# Editing a minibinder against Ycf54

The target is the uncharacterized protein Ycf54 from Pyropia yezoensis.

Target sequence: MTTYYFALASQNFLLVQEPLEEVFRERVNYYQSNNKAIDFWLIPNPSFLEKPEMISFKNLVPKDAVAIISTNPIFINWLKLRIGYICIGQFEDNLQLSEESLNITVLTDKI

Starting binder sequence: QERRRLSRAELRERFREFVRDLMEELGMSAAEVAPIIREMLDATTDPRFREVAREILRELEAQ

All structures and binding effects here are computed, not measured, and may be mistaken.

## Candidate 1: Glu2Gln + Phe18Gln + Glu39Trp

The starting binder is the first reference. Its loop residue Glu2 grazes the target's Gln17 and Glu18. Binder Phe18, in helix 1, rests on target Asn77, Trp78 and Leu81, while binder Glu39, in helix 2, touches and hydrogen-bonds to target Tyr30.

The edits bring a slight predicted gain, and this candidate becomes the reference.

The binder shifts position. Its Trp39 lies against target Arg27, Tyr31, Ile74, Phe75 and Trp78, with a backbone hydrogen bond to Arg27. Binder Gln18 hydrogen-bonds to target Lys80 and touches Leu81 and Gly84, while binder Gln2 has no lasting contact. A large ring plausibly suits the mostly hydrophobic patch it covers, but no edit can be credited alone.

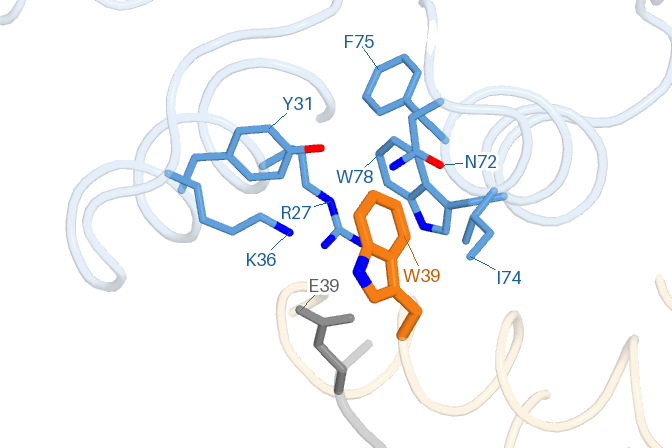
Glu39Trp, with the old side chain gray, the new one orange, and target residues including Arg27, Tyr31, Ile74, Phe75 and Trp78 blue. Throughout, dashed lines are the polar contacts of just the one model drawn; some don't hold up in repeat predictions, and the text doesn't count them.

## Candidate 2: Arg14Tyr

Arg14, in the binder's helix 1, leans on the target's Tyr85. With tyrosine in its place, the design underperforms in silico by a wide margin, so the reference stands.

No reliable placement of the binder emerges, leaving no new contacts to read. The site may need arginine's charge or flexible reach, both of which tyrosine lacks.

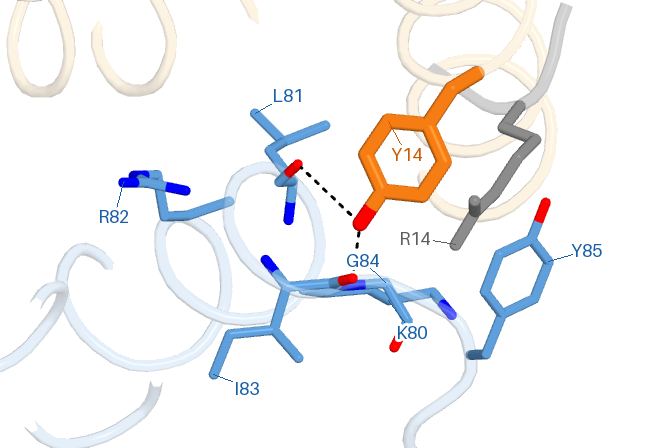
Arg14Tyr beside the target stretch from Lys80 to Tyr85.

## Candidate 3: Gln18Phe + Ile36Val + Trp39Glu

Two edits restore starting residues, replacing binder Gln18, by target Lys80, and binder Trp39, on the patch around target Phe75. The third shortens Ile36 in helix 2, which touches target Asn77, Trp78 and Leu81.

The candidate comes out about level in the prediction, and the reference is kept.

The binder moves, returning Phe18 and Glu39 to their original partners and setting Val36 against target Ile74. Binder positions 18 and 39 may act as a pair, with each combination supporting its own way of docking.

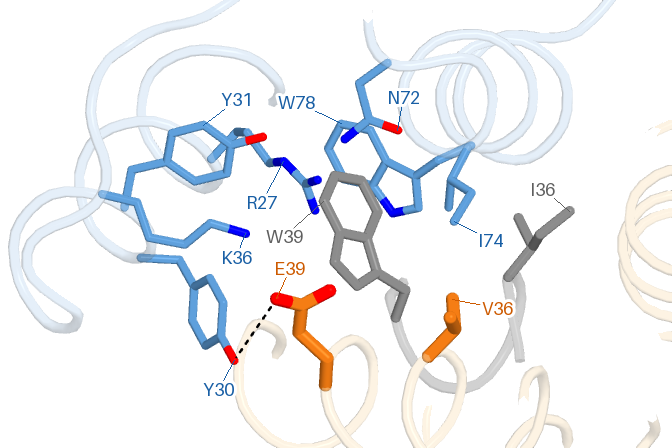
Trp39Glu and Ile36Val with target residues including Arg27, Tyr30, Ile74 and Trp78.

## Candidate 4: Phe49Trp

In the binder's helix 3, Phe49 lies against the target's Arg82. The tryptophan version outperforms the reference in silico and takes its place.

Trp49 keeps the same partner. Elsewhere, binder Val19 meets target Leu81, while binder Asp21 leaves target Lys80 and binder Met40 leaves target Leu81 and Arg82. The broader, electron-rich indole probably offers arginine a better surface for packing or cation–π attraction.

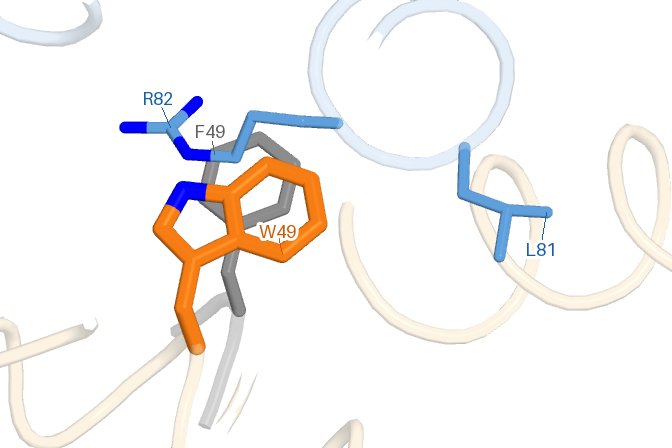
Phe49Trp next to target Leu81 and Arg82.

## Candidate 5: Arg14Tyr + Val19Tyr + Trp49Tyr

Binder Arg14 now forms a salt bridge with target Glu18, hydrogen-bonds to the backbone of Ile83 and touches Tyr85. The binder's Val19, in helix 1, and Trp49 contact target Leu81 and Arg82, respectively.

Changing all three to tyrosine gives a large predicted loss.

The model cannot settle on a bound arrangement. Arg14Tyr was already unfavorable alone and may be enough to explain this, so the other tyrosines cannot be judged.

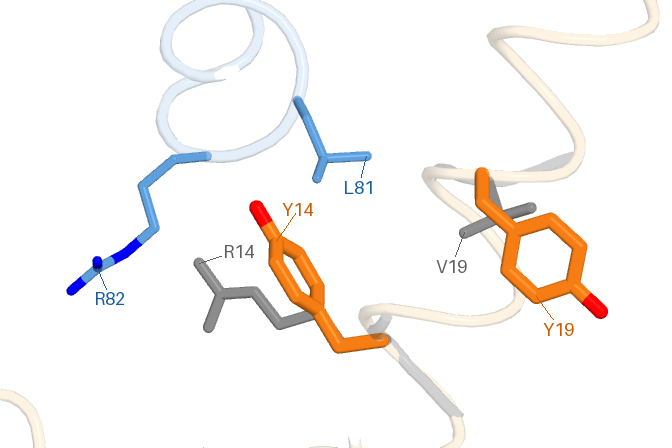
Arg14Tyr and Val19Tyr near target Leu81 and Arg82, with the reference binder overlaid on the candidate's pose.

## Candidate 6: Leu26Met + Ala43Met + Thr44Lys

Binder Leu26, in helix 1, touches target Ile88, and binder Ala43, in helix 2, sits against target Tyr30. Thr44, in the binder's following loop, only brushes target Glu26.

This candidate comes out far behind in the prediction.

Its position on the target is uncertain. Methionine may be too bulky for the space alanine occupies, though either of the other edits could be responsible.

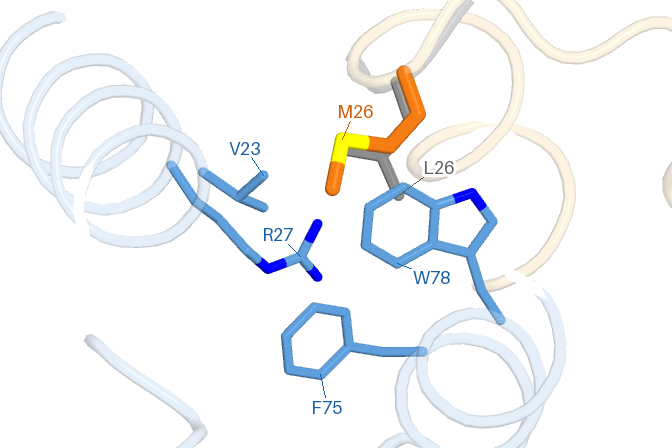
Leu26Met with target Val23, Arg27, Phe75 and Trp78, the reference binder superimposed on the candidate's pose.

## Candidate 7: Trp39Glu + Thr44Ala + Trp49Leu

The binder's Trp39 covers target Arg27, Ile74, Phe75 and Trp78. Its Thr44 skims target Glu26, and its Trp49 rests on target Arg82.

Together, the edits are expected to hurt badly.

No dependable complex is modelled. Removing both tryptophans strips aromatic surface from separate parts of the interface, a likelier cause than trimming the peripheral threonine.

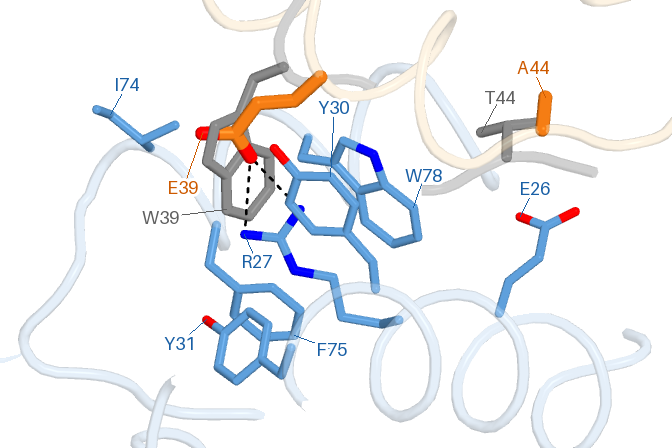
Trp39Glu and Thr44Ala with target residues including Glu26, Arg27, Tyr30 and Trp78.

## Candidate 8: Ala43Ile

The small side chain of binder Ala43 meets the target's Tyr30. Isoleucine here is predicted to be very harmful.

Ile43 reaches target Glu26, Arg27, Tyr30 and Trp78, and the binder's N-terminus gains contacts too. However, binder Trp39, Val19 and Asp42 lose their respective contacts with target Trp78, Leu81 and Tyr30. The branched side chain may act as a wedge, making its own contacts at the expense of the surrounding fit.

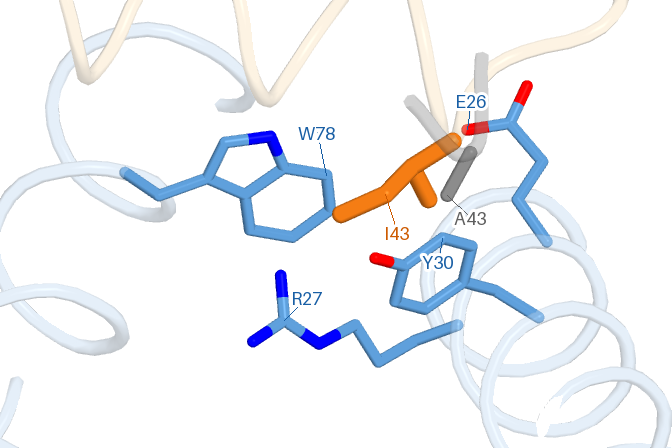
Ala43Ile among target Glu26, Arg27, Tyr30 and Trp78.

## Candidate 9: Arg3Pro + Gln18Phe + Trp39Glu

Arg3, in the binder's N-terminal loop, hydrogen-bonds to the backbone of target Val16, touches Gln17 and forms a salt bridge with Glu21. Binder Gln18 bonds to target Lys80, and binder Trp39 occupies the hydrophobic patch.

The result is a large predicted loss.

The binder docks differently, with Phe18 and Glu39 back on their starting partners and Pro3 just reaching target Gln17. The same two reversions were tolerated in candidate 3, so losing the arginine's polar contacts may matter, although these binders also differ at positions 36 and 49.

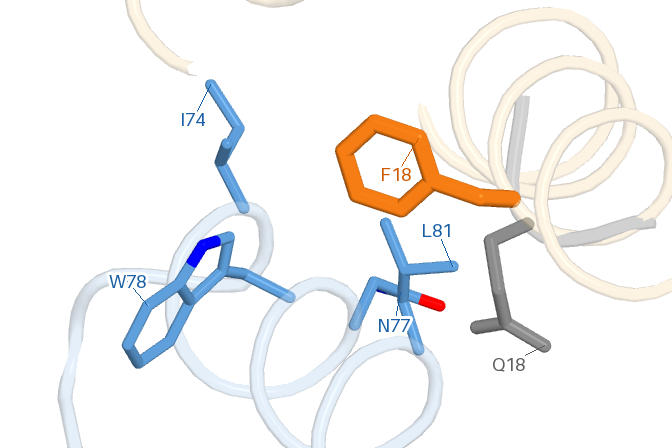
Gln18Phe by target Ile74, Asn77, Trp78 and Leu81, with the reference binder overlaid on the candidate's pose.

## Candidate 10: Leu6Phe + Ile36Val + Trp39Glu

The binder's loop residue Leu6 has no consistent partner on the target. Its Ile36 contacts target Asn77, Trp78 and Leu81, and its Trp39 covers target Arg27, Ile74, Phe75 and Trp78.

This combination underperforms the reference in silico.

Binder Phe6 stays unengaged, and Val36 keeps isoleucine's partners. Binder Glu39 forms a salt bridge with target Arg27 and touches Tyr30, Ile74 and Trp78, but not Phe75. The charge pairing may only partly repay the loss of the ring.

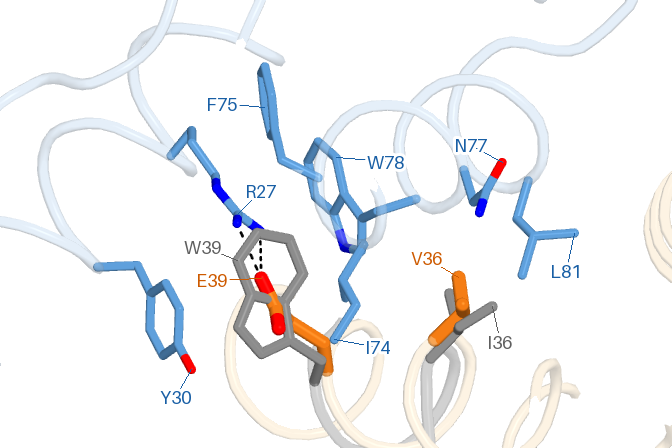
Trp39Glu and Ile36Val with target residues including Arg27, Tyr30, Phe75, Trp78 and Leu81.

## Candidate 11: Asp42Phe

Asp42, in the binder's helix 2, lies alongside the target's Tyr30. Phenylalanine puts the design far behind in the prediction.

Two neighboring rings could stack in principle, but the binder is not placed with confidence, so contacts cannot explain the result. The position may need a smaller or more polar side chain.

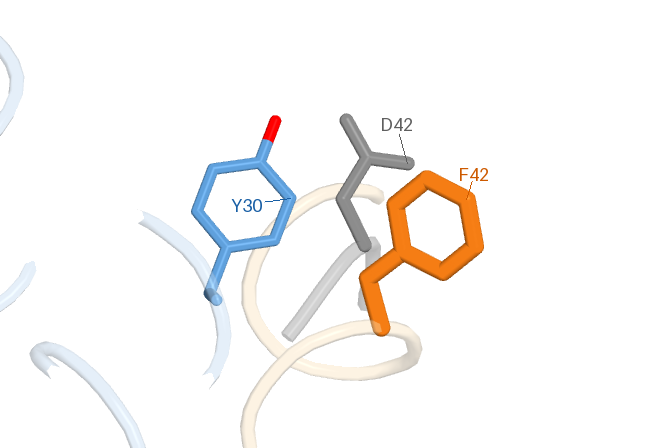
Asp42Phe beside target Tyr30.

## Candidate 12: Trp39Gln

This edit changes only binder Trp39, which spans target Arg27, Ile74, Phe75 and Trp78. The predicted loss is large.

Gln39 hydrogen-bonds to target Arg27 but gives up the hydrophobic packing. Farther away, binder Glu17 and Leu26 lose their respective contacts with target Tyr85 and Ile88. This suggests that, in this docking arrangement, the indole both covers the patch and helps hold the rest of the binder in place.

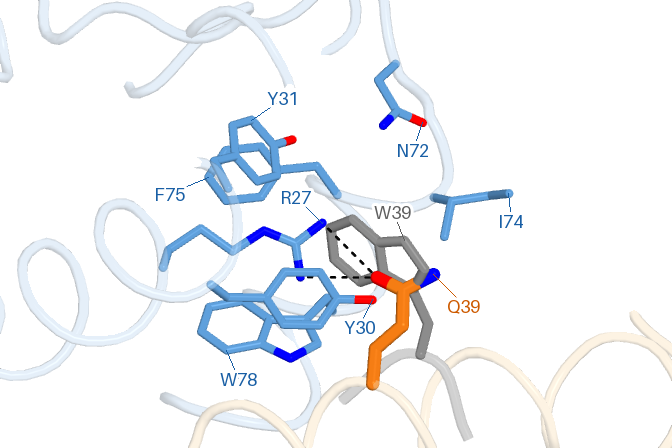
Trp39Gln facing target residues including Arg27, Ile74, Phe75 and Trp78.

## Candidate 13: Trp49Glu

Binder Trp49, which rests against the target's Arg82, becomes a negatively charged glutamate. The edit is expected to hurt severely.

Although glutamate could pair with arginine, no trustworthy bound pose results. An exposed salt bridge must compete with water, and probably cannot replace the broad face of a ring here.

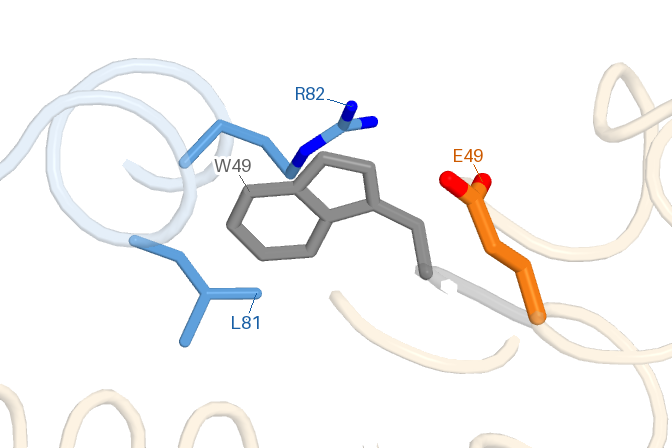
Trp49Glu near target Leu81 and Arg82.

## Candidate 14: Arg14Trp + Gln18Met + Trp49Glu

The binder's Arg14 engages target Glu18, Ile83 and Tyr85. Its Gln18 hydrogen-bonds to target Lys80 and touches Leu81 and Gly84, while its Trp49 contacts target Arg82.

The candidate underperforms heavily in silico.

Where it would sit is unresolved. Trp49Glu alone was enough for a loss of this size, so little can be inferred about the two edits in helix 1.

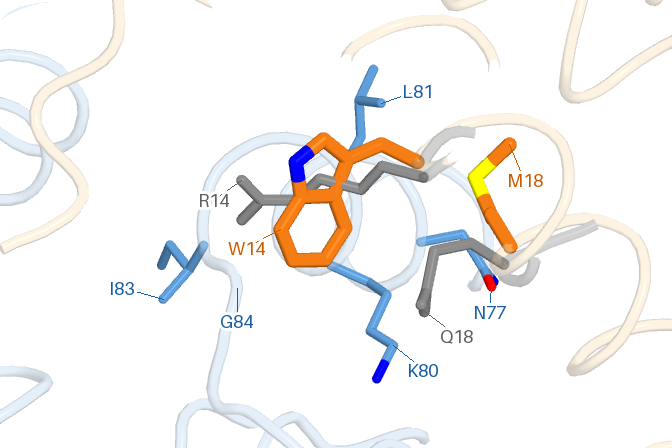
Arg14Trp and Gln18Met with target Asn77, Lys80, Leu81, Ile83 and Gly84, the reference binder superimposed on the candidate's pose.

## Candidate 15: Thr44Ala

Thr44, in the loop after the binder's helix 2, makes only glancing contact with target Glu26. Alanine comes out ahead in the prediction, and this design becomes the reference.

Ala44 touches that glutamate just as lightly, and binder Arg3 gains a hydrogen bond to the backbone of target Gln17. The local contacts do not explain the gain, though a smaller residue may let the loop settle more easily. Candidate 7 carried this same edit, showing how a combination can hide a favorable change.

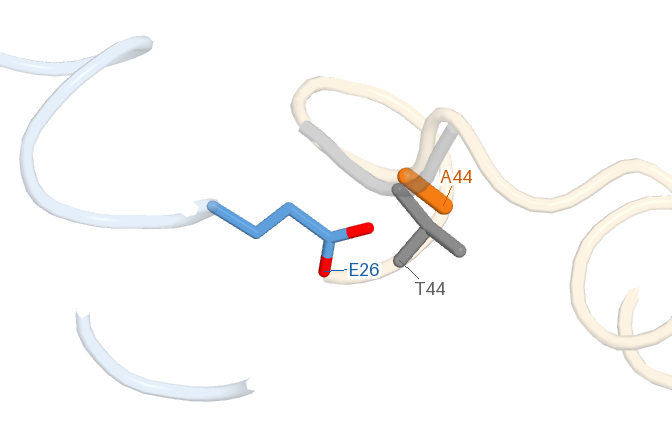
Thr44Ala next to target Glu26.

## Candidate 16: Trp49Asp

In the new reference, binder Trp49 still leans on target Arg82. Aspartate is predicted to be highly harmful.

Asp49 finds no stable partner, and binder Arg14 loses both its salt bridge to target Glu18 and its hydrogen bond to the backbone of Ile83. As with glutamate, opposite charge seems a poor substitute for aromatic packing against this arginine.

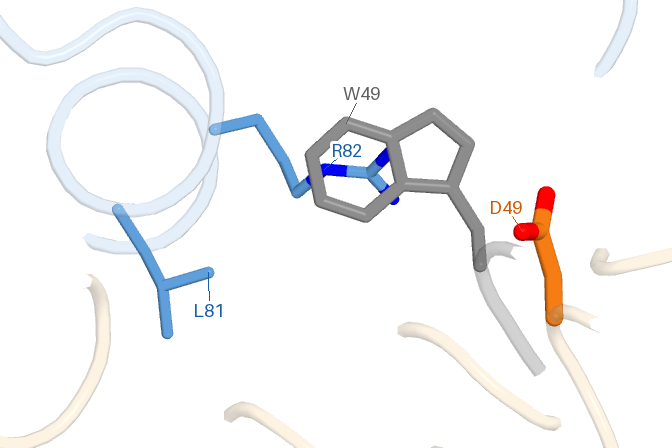
Trp49Asp with target Leu81 and Arg82.

## Candidate 17: Gln18Asp + Trp39Leu + Asp46Arg

Binder Gln18 hydrogen-bonds to target Lys80, and binder Trp39 covers the hydrophobic patch. The binder's loop residue Asp46 sits near target Glu22, which is also negative.

The prediction puts this candidate far behind the reference.

It yields no convincing pose. Arginine could in principle relieve the repulsion, but any benefit may be swamped by shrinking the side chains at binder positions 18 and 39.

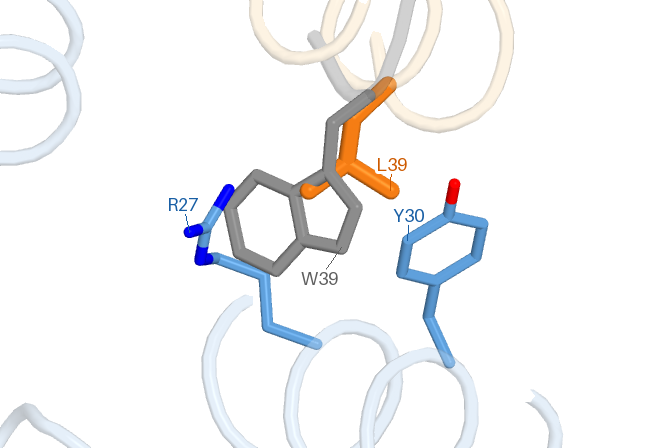
Trp39Leu near target Arg27 and Tyr30, with the reference binder overlaid on the candidate's pose.

## Candidate 18: Arg5Trp + Gln18Val + Glu25Trp

The binder's loop residue Arg5 forms a salt bridge with target Glu22. In helix 1, its Gln18 hydrogen-bonds to target Lys80, which its Glu25 only grazes.

These hydrophobic replacements produce a large predicted loss.

The modelled complex is too uncertain to interpret. The new side chains cannot reproduce the salt bridge or glutamine's hydrogen bond, a plausible cause that cannot be assigned to one edit.

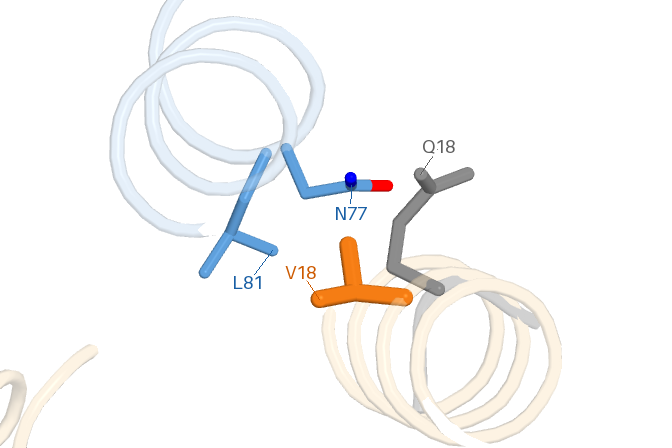
Gln18Val by target Asn77 and Leu81, the reference binder superimposed on the candidate's pose.

## Candidate 19: Ala43Ile

Binder Ala43, still against target Tyr30, again becomes isoleucine, this time with alanine as the next residue. The design underperforms sharply in silico, and the reference is retained.

Ile43 once more contacts target Glu26, Arg27, Tyr30 and Trp78. Now binder Trp39 loses target Phe75, and binder Val19 again loses target Leu81. A smaller neighbor apparently does not make room for the extra bulk.

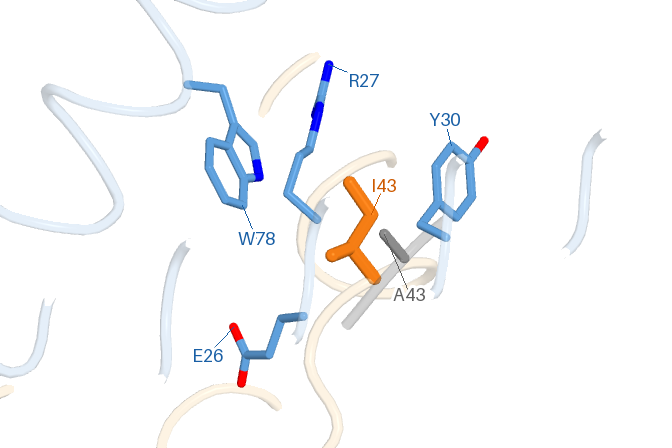
Ala43Ile with target Glu26, Arg27, Tyr30 and Trp78.

## The final design: Glu2Gln + Phe18Gln + Glu39Trp + Thr44Ala + Phe49Trp

Candidate 15 is the best design overall, combining its own edit with those of candidates 1 and 4. It comes out far ahead of the starting binder in the prediction, and its interface is modelled with confidence.

Final binder sequence: QQRRRLSRAELRERFREQVRDLMEELGMSAAEVAPIIRWMLDAATDPRWREVAREILRELEAQ

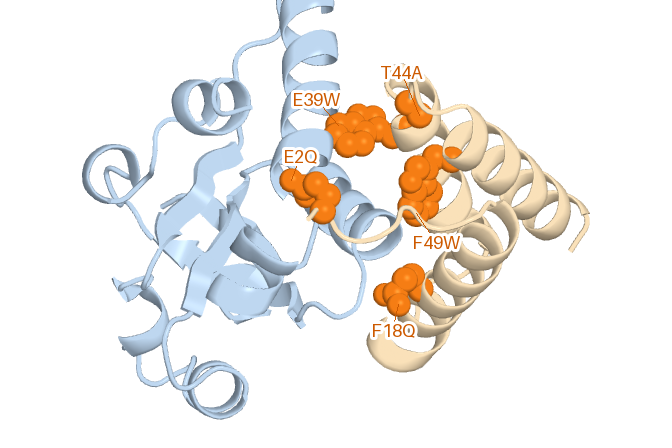
The whole final complex, with the target pale blue, the binder pale orange and the side chains that differ from the start as orange spheres.

## What this target wants from a binder

The predictions favor large aromatic side chains at two binder positions: Trp39, across target Arg27, Ile74, Phe75 and Trp78, and Trp49, against target Arg82. The binder's Phe15, Val19, Leu22, Ile36 and Met40 add hydrophobic packing around target Trp78 and Leu81, though none is edited in isolation.

Around this core, the favored designs keep polar residues. Binder Arg14, which engages target Glu18, Ile83 and Tyr85, has the most direct support. Binder Gln18, on target Lys80, and the N-terminal Arg3 and Arg5 also look useful, but are only changed alongside other edits. Near target Tyr30 and Glu26, the predictions favor compact binder residues: aspartate at 42 and alanine at 43 and 44.

On the binder, they argue against tyrosine at 14, glutamine at 39, phenylalanine at 42, added bulk at 43 and an acid at 49. Extra contacts or complementary charges are not expected to help when they cost the aromatic packing already in place.